# Mutations in a nanobody designed against a Rap1a domain protein

The target was a Rap1a immunity protein domain-containing protein from Hyphomicrobiales.

Target sequence: MCAVAPALIGMLASAPAQGRLDDTSDKRSGHGLVRACEAEQAAAASWCAAYLMGIADTLTAFGEGGHKGGLCGAAYQIEDLGETFLTWMRKHPQFLDLDMLAGASLALRERWPCR

Starting nanobody, numbered sequentially: QVQLQESGGGLVAAGGSLRLSCAASGNTDSIEVLGWYRQAPGKERELVASILVEGFASYADSVKGRFTISRDNAKNTVYLAMASLKPEDTAVYYCAAIALEPTEDDPDAVETKDYWGQGTQVTVSS

Predicted structure:
Amino acid sequence: MCAVAPALIGMLASAPAQGRLDDTSDKRSGHGLVRACEAEQAAAASWCAAYLMGIADTLTAFGEGGHKGGLCGAAYQIEDLGETFLTWMRKHPQFLDLDMLAGASLALRERWPCR
Amino acid sequence: QVQLQESGGGLVAAGGSLRLSCAASGNTDSIEVLGWYRQAPGKERELVASILVEGFASYADSVKGRFTISRDNAKNTVYLAMASLKPEDTAVYYCAAIALEPTEDDPDAVETKDYWGQGTQVTVSS
């Protein structure tokens, strides 16, 4: 009993190695989101769907509320968000070096525009 | 159509500062992203800084902490404040705008369009 608990705590403590101070703008770049979305297409756990769903929810609230710059008429499965983003980024590689929000928002707004 | 006009480039000593301006005109309501790119001789054009119309700014690692992008929505103008300039910052700096515009074939659809200024030279002497 006691030996198992220390080992579990030790394994949790090793997780902070992911928190190394190597925070650069590349982690917020289109490259980073592309890698996250490609990982999910390969059935690896990542953050693409969670990020894009949050963006899609927010933009839908704005667009359906009549505000400029949102999504309108969006109907999608969560998996479709990653594919929409990746397809768009392949056509617009200049967004790879911009903040990931730029490509994410434009990809979704191009797919589900408001009038 | 969007037209972009840069200004503020010039010659400056290392460690000095410059402020670039880019005035946008035409169909500016369609602009979603404004940014600055630079191209040194013999190199490819690279992103320096970008700002979404909502105000979110992003920077290349090489300029982070030294350059600041900002915008004045009333004037449709984006600025690049450059401090602690190094000879490696010597380049032609281009203003860029990314717009989301109705397509020609389907007025209910939109597409992304890129617009570029003519560039302004920044030279940093050692």
């Amino acid at each position: 009993m006691c030996a198992v608990a220390p080992a579990l705590i030790g394994m949790l403590a090793s997780a902070p190695a992911q928190g190394r101070l190597d925070d650069t703008s590349d982690k917020r770049s289109g490259h980073g989101l592309v890698r996250a979305c490609e990982a999910e297409q390969a059935a690896a756990a990542s953050w693409c769907a969670a990020y894009l769903m949050g963006i899609a929810d927010t933009l839908t609230a704005f667009g359906e509320g009549g505000h400029k710059g949102g999504l309108c008429g969006a109907a999608y499965q969560i998996e479709d968000l990653g594919e929409t983003f990746l397809t768009w980024m392949r056509k617009h590689p200049q967004f790879l070096d911009l903040d990931m929000l730029a490509g994410a928002s434009l990809a979704l707004r191009e797919r589900w525009p408001c009038r | 159509q969007v037209q972009l006009q840069e200004s503020g480039g010039g010659l400056v000593a290392a460690g000095g500062s410059l402020r670039l301006s880019c005035a946008a005109s035409g169909n500016t309501d369609s602009i979603e992203v404004l940014g600055w790119y630079r191209q040194a001789p013999g190199k490819e054009r690279e992103l320096v800084a970008s700002i979404l119309v909502e105000g979110f700014a992003s920077y290349a690692d090489s300029v982070k902490g030294r350059f600041t992008i900002s915008r004045d929505n009333a004037k449709n103008t984006v600025y690049l404040a450059m401090a602690s300039l190094k000879p490696e910052d010597t380049a032609v700096y281009y203003c860029a705008a990314i717009a989301l515009e109705p397509t020609e074939d389907d007025p209910d659809a939109v597409e992304t369009k890129d617009y570029w200024g003519q560039g302004t030279q920044v030279t940093v002497s050692s």

All structures and outcomes described here were predicted by computation, and none was measured in an experiment.

## CDR1 and its neighbours

Mutating nanobody aspartate 29 to asparagine left predicted binding about the same. Asp29 had only grazed target Lys68, and Asn29 formed a backbone hydrogen bond to it without evident benefit. The starting design remained the parent, the best design so far and the basis of the next mutant.

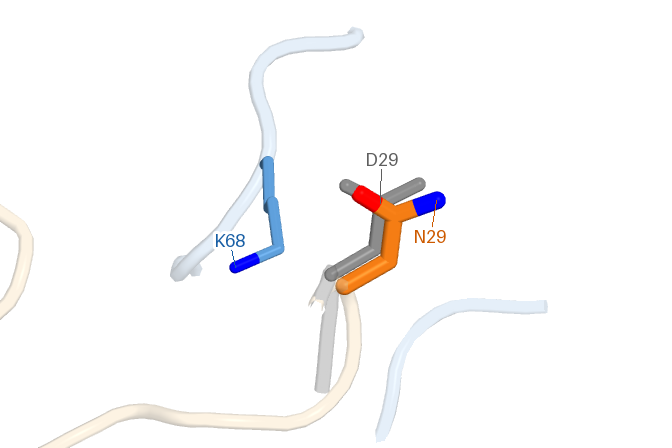
Aspartate 29 to asparagine beside target Lys68, with the old side chain gray, the new one orange and the target blue. Each close-up shows one of several predicted models, with close polar atoms joined by dashes; only those that persist from model to model count as bonds in the text.

Valine 33 to isoleucine, together with phenylalanine 56 to aspartate, gave a poorer predicted binder. Ile33 reached target Phe95 and Leu106, but Asp56 in CDR2 lost the ring's packing against target Arg28 and Asp99. Placing an acid near Asp99 may have added to the cost, although the two mutations were not separated.

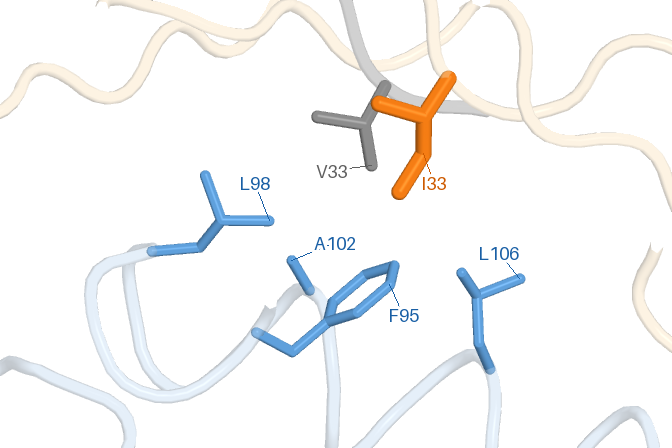
Valine 33 to isoleucine, with target Phe95, Leu98, Ala102 and Leu106.

Aspartate 29 to glutamate made no appreciable difference to the prediction. The longer acid found no lasting partner, and the faint contact with target Lys68 appeared dispensable.

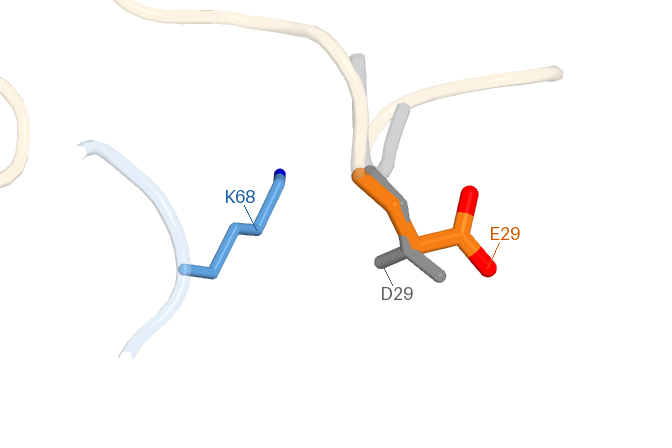
Aspartate 29 to glutamate, with target Lys68.

The mutant combining glutamate 32 to tryptophan and serine 58 to asparagine came out far behind in the prediction. It could not be placed reliably on the target. In the parent, Glu32 lay against target Leu106 and formed a salt bridge with Arg109, whereas Ser58 only brushed target Asp99. A bulky indole at 32 was thus a plausible but unproven cause.

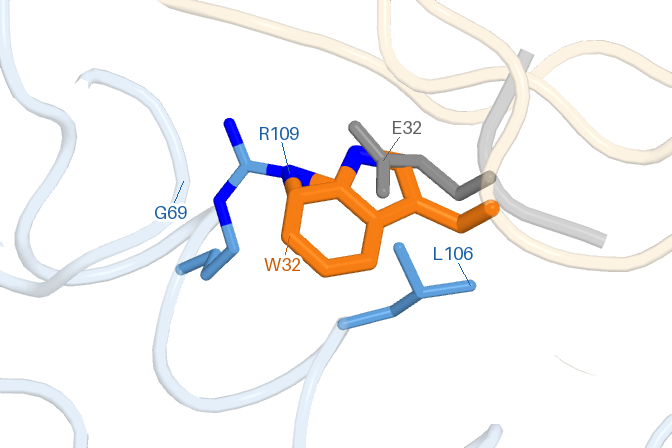
Glutamate 32 to tryptophan, with target Gly69, Leu106 and Arg109.

## CDR2 and the surrounding loops

Aspartate 29 to leucine, serine 58 to arginine, valine 110 to phenylalanine and aspartate 114 to arginine together finished level with the parent. The nanobody shifted, and its Arg58 hydrogen-bonded to the backbone of target Ser25 and Asp97. However, Phe110 lost valine's contact with target Glu110, and Arg114 rested against target Gln94 without the former hydrogen bond. Gains and losses may have cancelled, and the parent was kept.

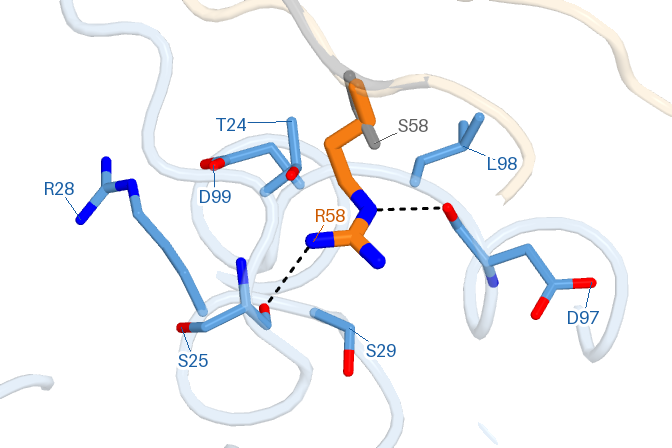
Serine 58 to arginine, with target Ser25, Ser29, Asp97, Leu98 and Asp99, and the parent laid onto the new pose.

Leucine 52 to lysine produced a far poorer predicted binder. Leu52 had packed against Leu101 and Ala102 on a target helix, and the mutant had no dependable binding orientation. This nonpolar patch probably could not compensate for burying a charged amine.

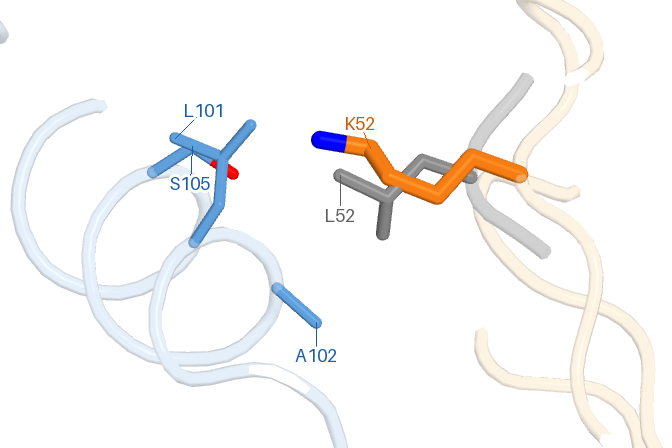
Leucine 52 to lysine, with target Leu101, Ala102 and Ser105.

With glutamate 32 to arginine, serine 58 to glutamine, aspartate 108 to glutamate and threonine 112 to serine, the design fell behind in the prediction. In a shifted pose, nanobody positions 32 and 108 lost their salt bridges to target Arg109 and Arg115, and framework Leu47 left target Asp97 and Leu98. New hydrogen bonds from Gln58 and Ser112, and a bridge from nanobody Glu54 to Arg109, apparently did not make up the difference.

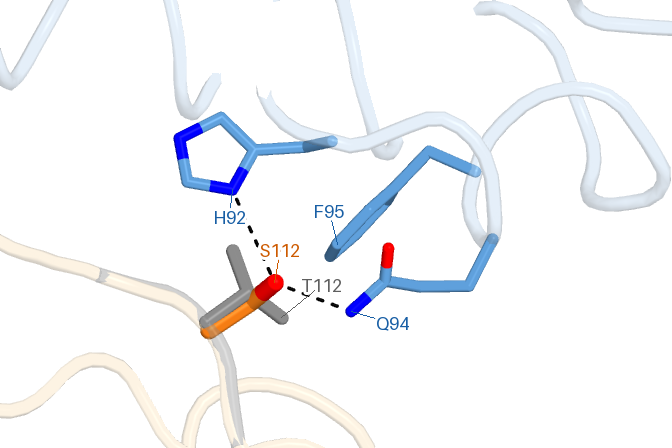
Threonine 112 to serine, with target His92, Gln94 and Phe95, and the parent laid onto the new pose.

Pairing leucine 52 to isoleucine with glutamate 111 to tyrosine yielded a poorer predicted binder. Ile52 kept target Leu101 but lost Ala102, and nanobody Thr112 parted from target Phe95. Position 111 remained marginal to the interface. Branching close to the backbone may have fitted position 52 less well, but that mutation was not examined alone.

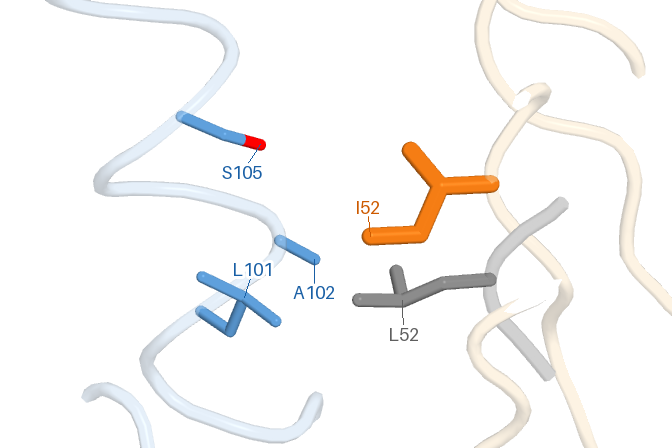
Leucine 52 to isoleucine, with target Leu101, Ala102 and Ser105.

## CDR3 and the patch around target Phe95

Aspartate 114 to tryptophan made a better predicted binder, which became the parent. Asp114 had hydrogen-bonded to target Gln94, whereas the indole lay across Gln94, Phe95 and Leu98. Covering this largely nonpolar loop surface seemed to be worth more than the polar bond.

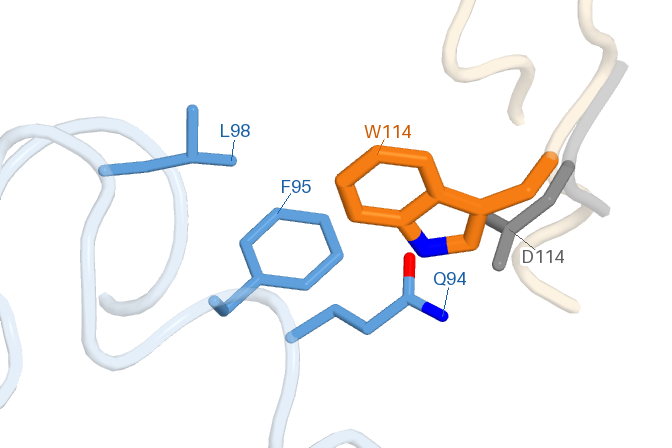
Aspartate 114 to tryptophan, with target Gln94, Phe95 and Leu98.

Aspartate 29 to alanine plus isoleucine 98 to threonine came out about even and was not retained. Ala29 lacked the backbone hydrogen bond that this parent made to target Lys68. Nanobody Thr98 still met target Phe95, suggesting that a smaller branched side chain could serve there.

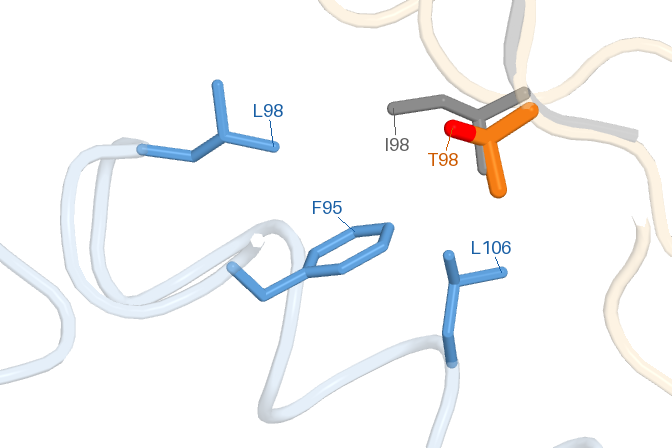
Isoleucine 98 to threonine, with target Phe95, Leu98 and Leu106.

Threonine 112 to lysine put the design far behind in the prediction. Thr112 had nestled against target Trp88 and Phe95 while hydrogen-bonding to Glu110, and no convincing complex emerged for the mutant. Despite the nearby acid, lysine was probably too long for this site.

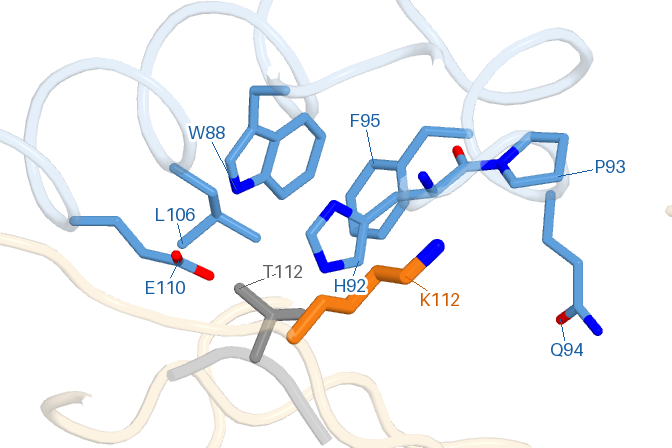
Threonine 112 to lysine, laid onto the parent's pose, with target Trp88, His92, Phe95 and Glu110.

## The target helix from Leu101 to Glu110

Aspartate 29 to asparagine with leucine 52 to methionine gave a far better predicted binder, and both mutations were carried forward. Asn29 kept the backbone bond to target Lys68, and Met52 kept leucine's partners, target Leu101 and Ala102. Nanobody Val33, Phe56 and Ser58 gained packing against target Leu106, Leu101 and Asp99, respectively, although CDR3 lost some. Because Asn29 had been neutral in the starting design, the flexible methionine was the likelier contributor, perhaps by letting its neighbours settle closer.

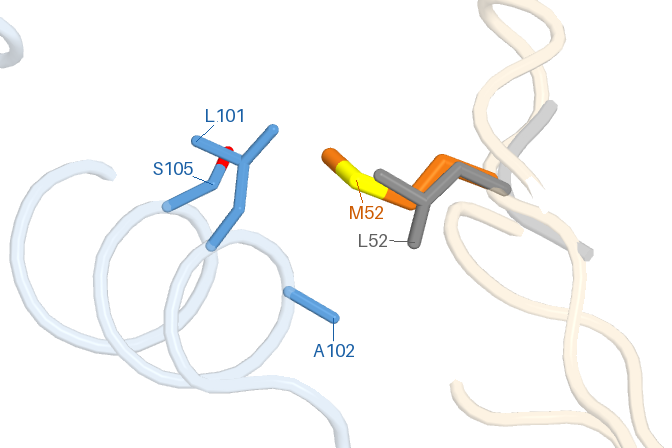
Leucine 52 to methionine, with target Leu101, Ala102 and Ser105.

Glutamate 32 to glutamine left the prediction essentially unchanged, and the parent stood. Gln32 still lay against target Leu106 and replaced the salt bridge to Arg109 with a hydrogen bond. Nanobody Glu54 now paired with that arginine, which may explain why the charge at 32 was expendable.

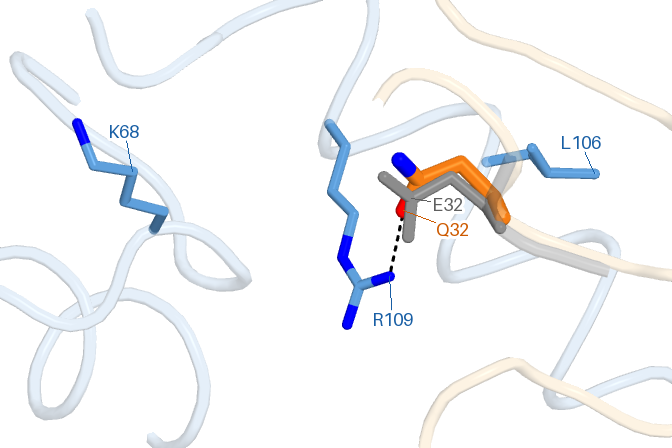
Glutamate 32 to glutamine, with target Lys68, Leu106 and Arg109.

A mutant carrying glutamate 32 to aspartate, serine 50 to phenylalanine, proline 102 to leucine and glutamate 111 to leucine was a far poorer predicted binder. Asp32 preserved the salt bridge and Phe50 met target Leu98, but nanobody Leu47, Ser58 and Ile98 lost contacts along target residues 97 to 99. Crowding by the ring or a looser CDR3 without its proline could have contributed, though the contacts did not clearly account for so large a drop.

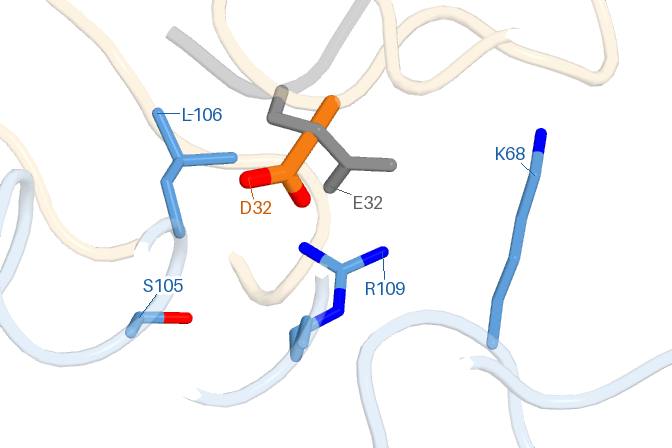
Glutamate 32 to aspartate, with target Lys68, Ser105, Leu106 and Arg109.

Asparagine 29 to serine, glutamate 32 to glutamine, alanine 57 to proline and tryptophan 114 to leucine together came out ahead in the prediction and defined the new parent. Gln32 and Glu54 again shared target Arg109, and Leu114 held target Phe95 while releasing Gln94. Nanobody Phe56 traded target Asp99 for Arg28, and framework Asp61 bonded to the backbone of target Ser25. Neither Ser29 nor Pro57 made a persistent contact, although proline might have stiffened CDR2. Gln32 alone had been neutral, and the gain could not be assigned to any one mutation.

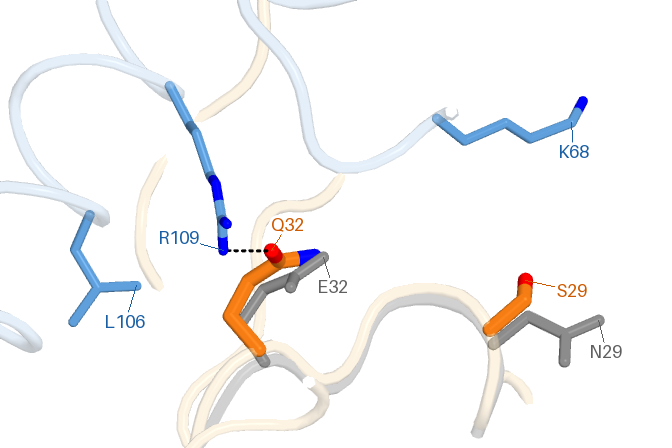
Glutamate 32 to glutamine and asparagine 29 to serine, with target Lys68, Leu106 and Arg109.

Valine 33 to isoleucine with valine 110 to alanine roughly matched the parent and was not adopted. Ile33 added target Ala102 to its contact with Leu106, while Ala110 kept target Pro113 but lost Glu110. These modest changes in packing may have offset one another.

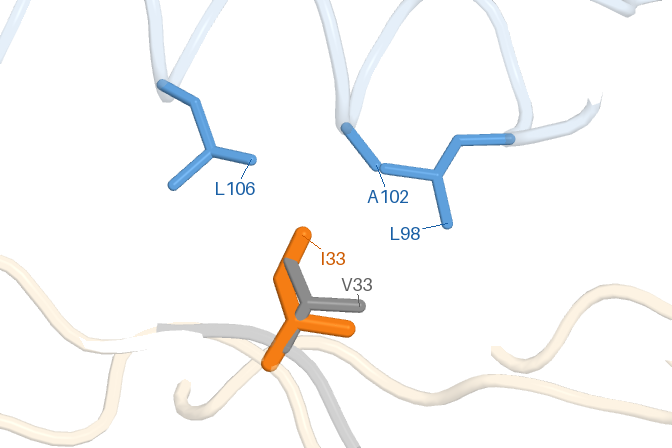
Valine 33 to isoleucine, with target Leu98, Ala102 and Leu106.

Methionine 52 to tryptophan, glutamate 54 to tyrosine, phenylalanine 56 to tyrosine and valine 110 to tyrosine left the mutant far behind in the prediction. Trp52 met target Leu101 and Ser105 but no longer Ala102, and Tyr54 exchanged the salt bridge to target Arg109 for contact with Gly69. Tyr56 hydrogen-bonded to target Arg28, yet nanobody Val33 and Leu100 both came away from target Leu106. The combined bulk may have prevented a close fit to the helix.

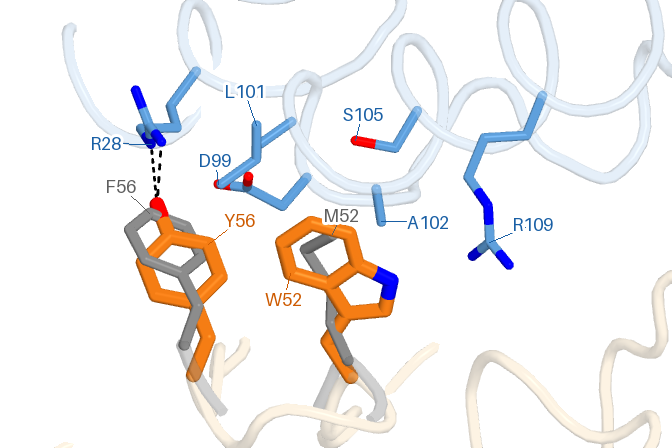
Phenylalanine 56 to tyrosine and methionine 52 to tryptophan, with target Arg28, Asp99, Leu101, Ala102 and Ser105.

## The interface as a whole

The best design was a far better predicted binder than the starting nanobody, and its interface was modelled with confidence. Its net mutations were aspartate 29 to serine, glutamate 32 to glutamine, leucine 52 to methionine, alanine 57 to proline and aspartate 114 to leucine.

Final sequence: QVQLQESGGGLVAAGGSLRLSCAASGNTSSIQVLGWYRQAPGKERELVASIMVEGFPSYADSVKGRFTISRDNAKNTVYLAMASLKPEDTAVYYCAAIALEPTEDDPDAVETKLYWGQGTQVTVSS

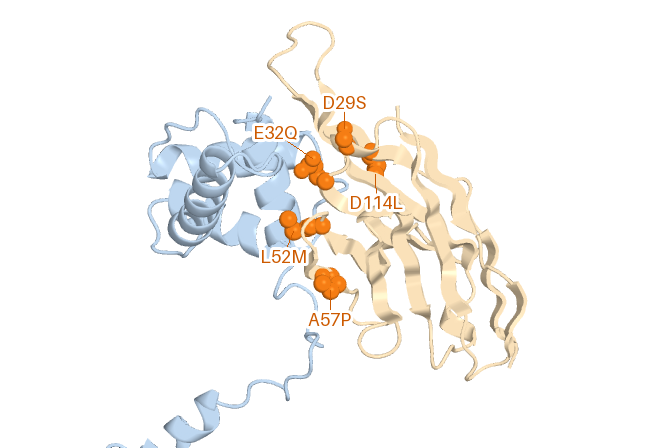
The final complex, with the target pale blue, the nanobody pale orange and the side chains that differ from the start as orange spheres.

The predictions favored a nonpolar centre: methionine at nanobody position 52 against target Leu101 and Ala102, phenylalanine at 56 beside it, and leucine or tryptophan at 114 over target Phe95. Nanobody Val33, Leu47, Ile98 and Leu100 extended this surface across target Leu98 and Leu106. At 112, a compact threonine combined packing on the target's aromatic residues with hydrogen bonding.

Around this centre, the favored design gave target Arg109 polar partners in Gln32 and Glu54, paired Asp108 with target Arg115, and bonded Asp61 to target Ser25. Nanobody position 29 tolerated varied side chains. The predictions argued most directly against lysine at 52 or 112. Less certainly, since they appeared only in combinations, they disfavored isoleucine or tryptophan at 52, aspartate at 56, and tryptophan or arginine at 32.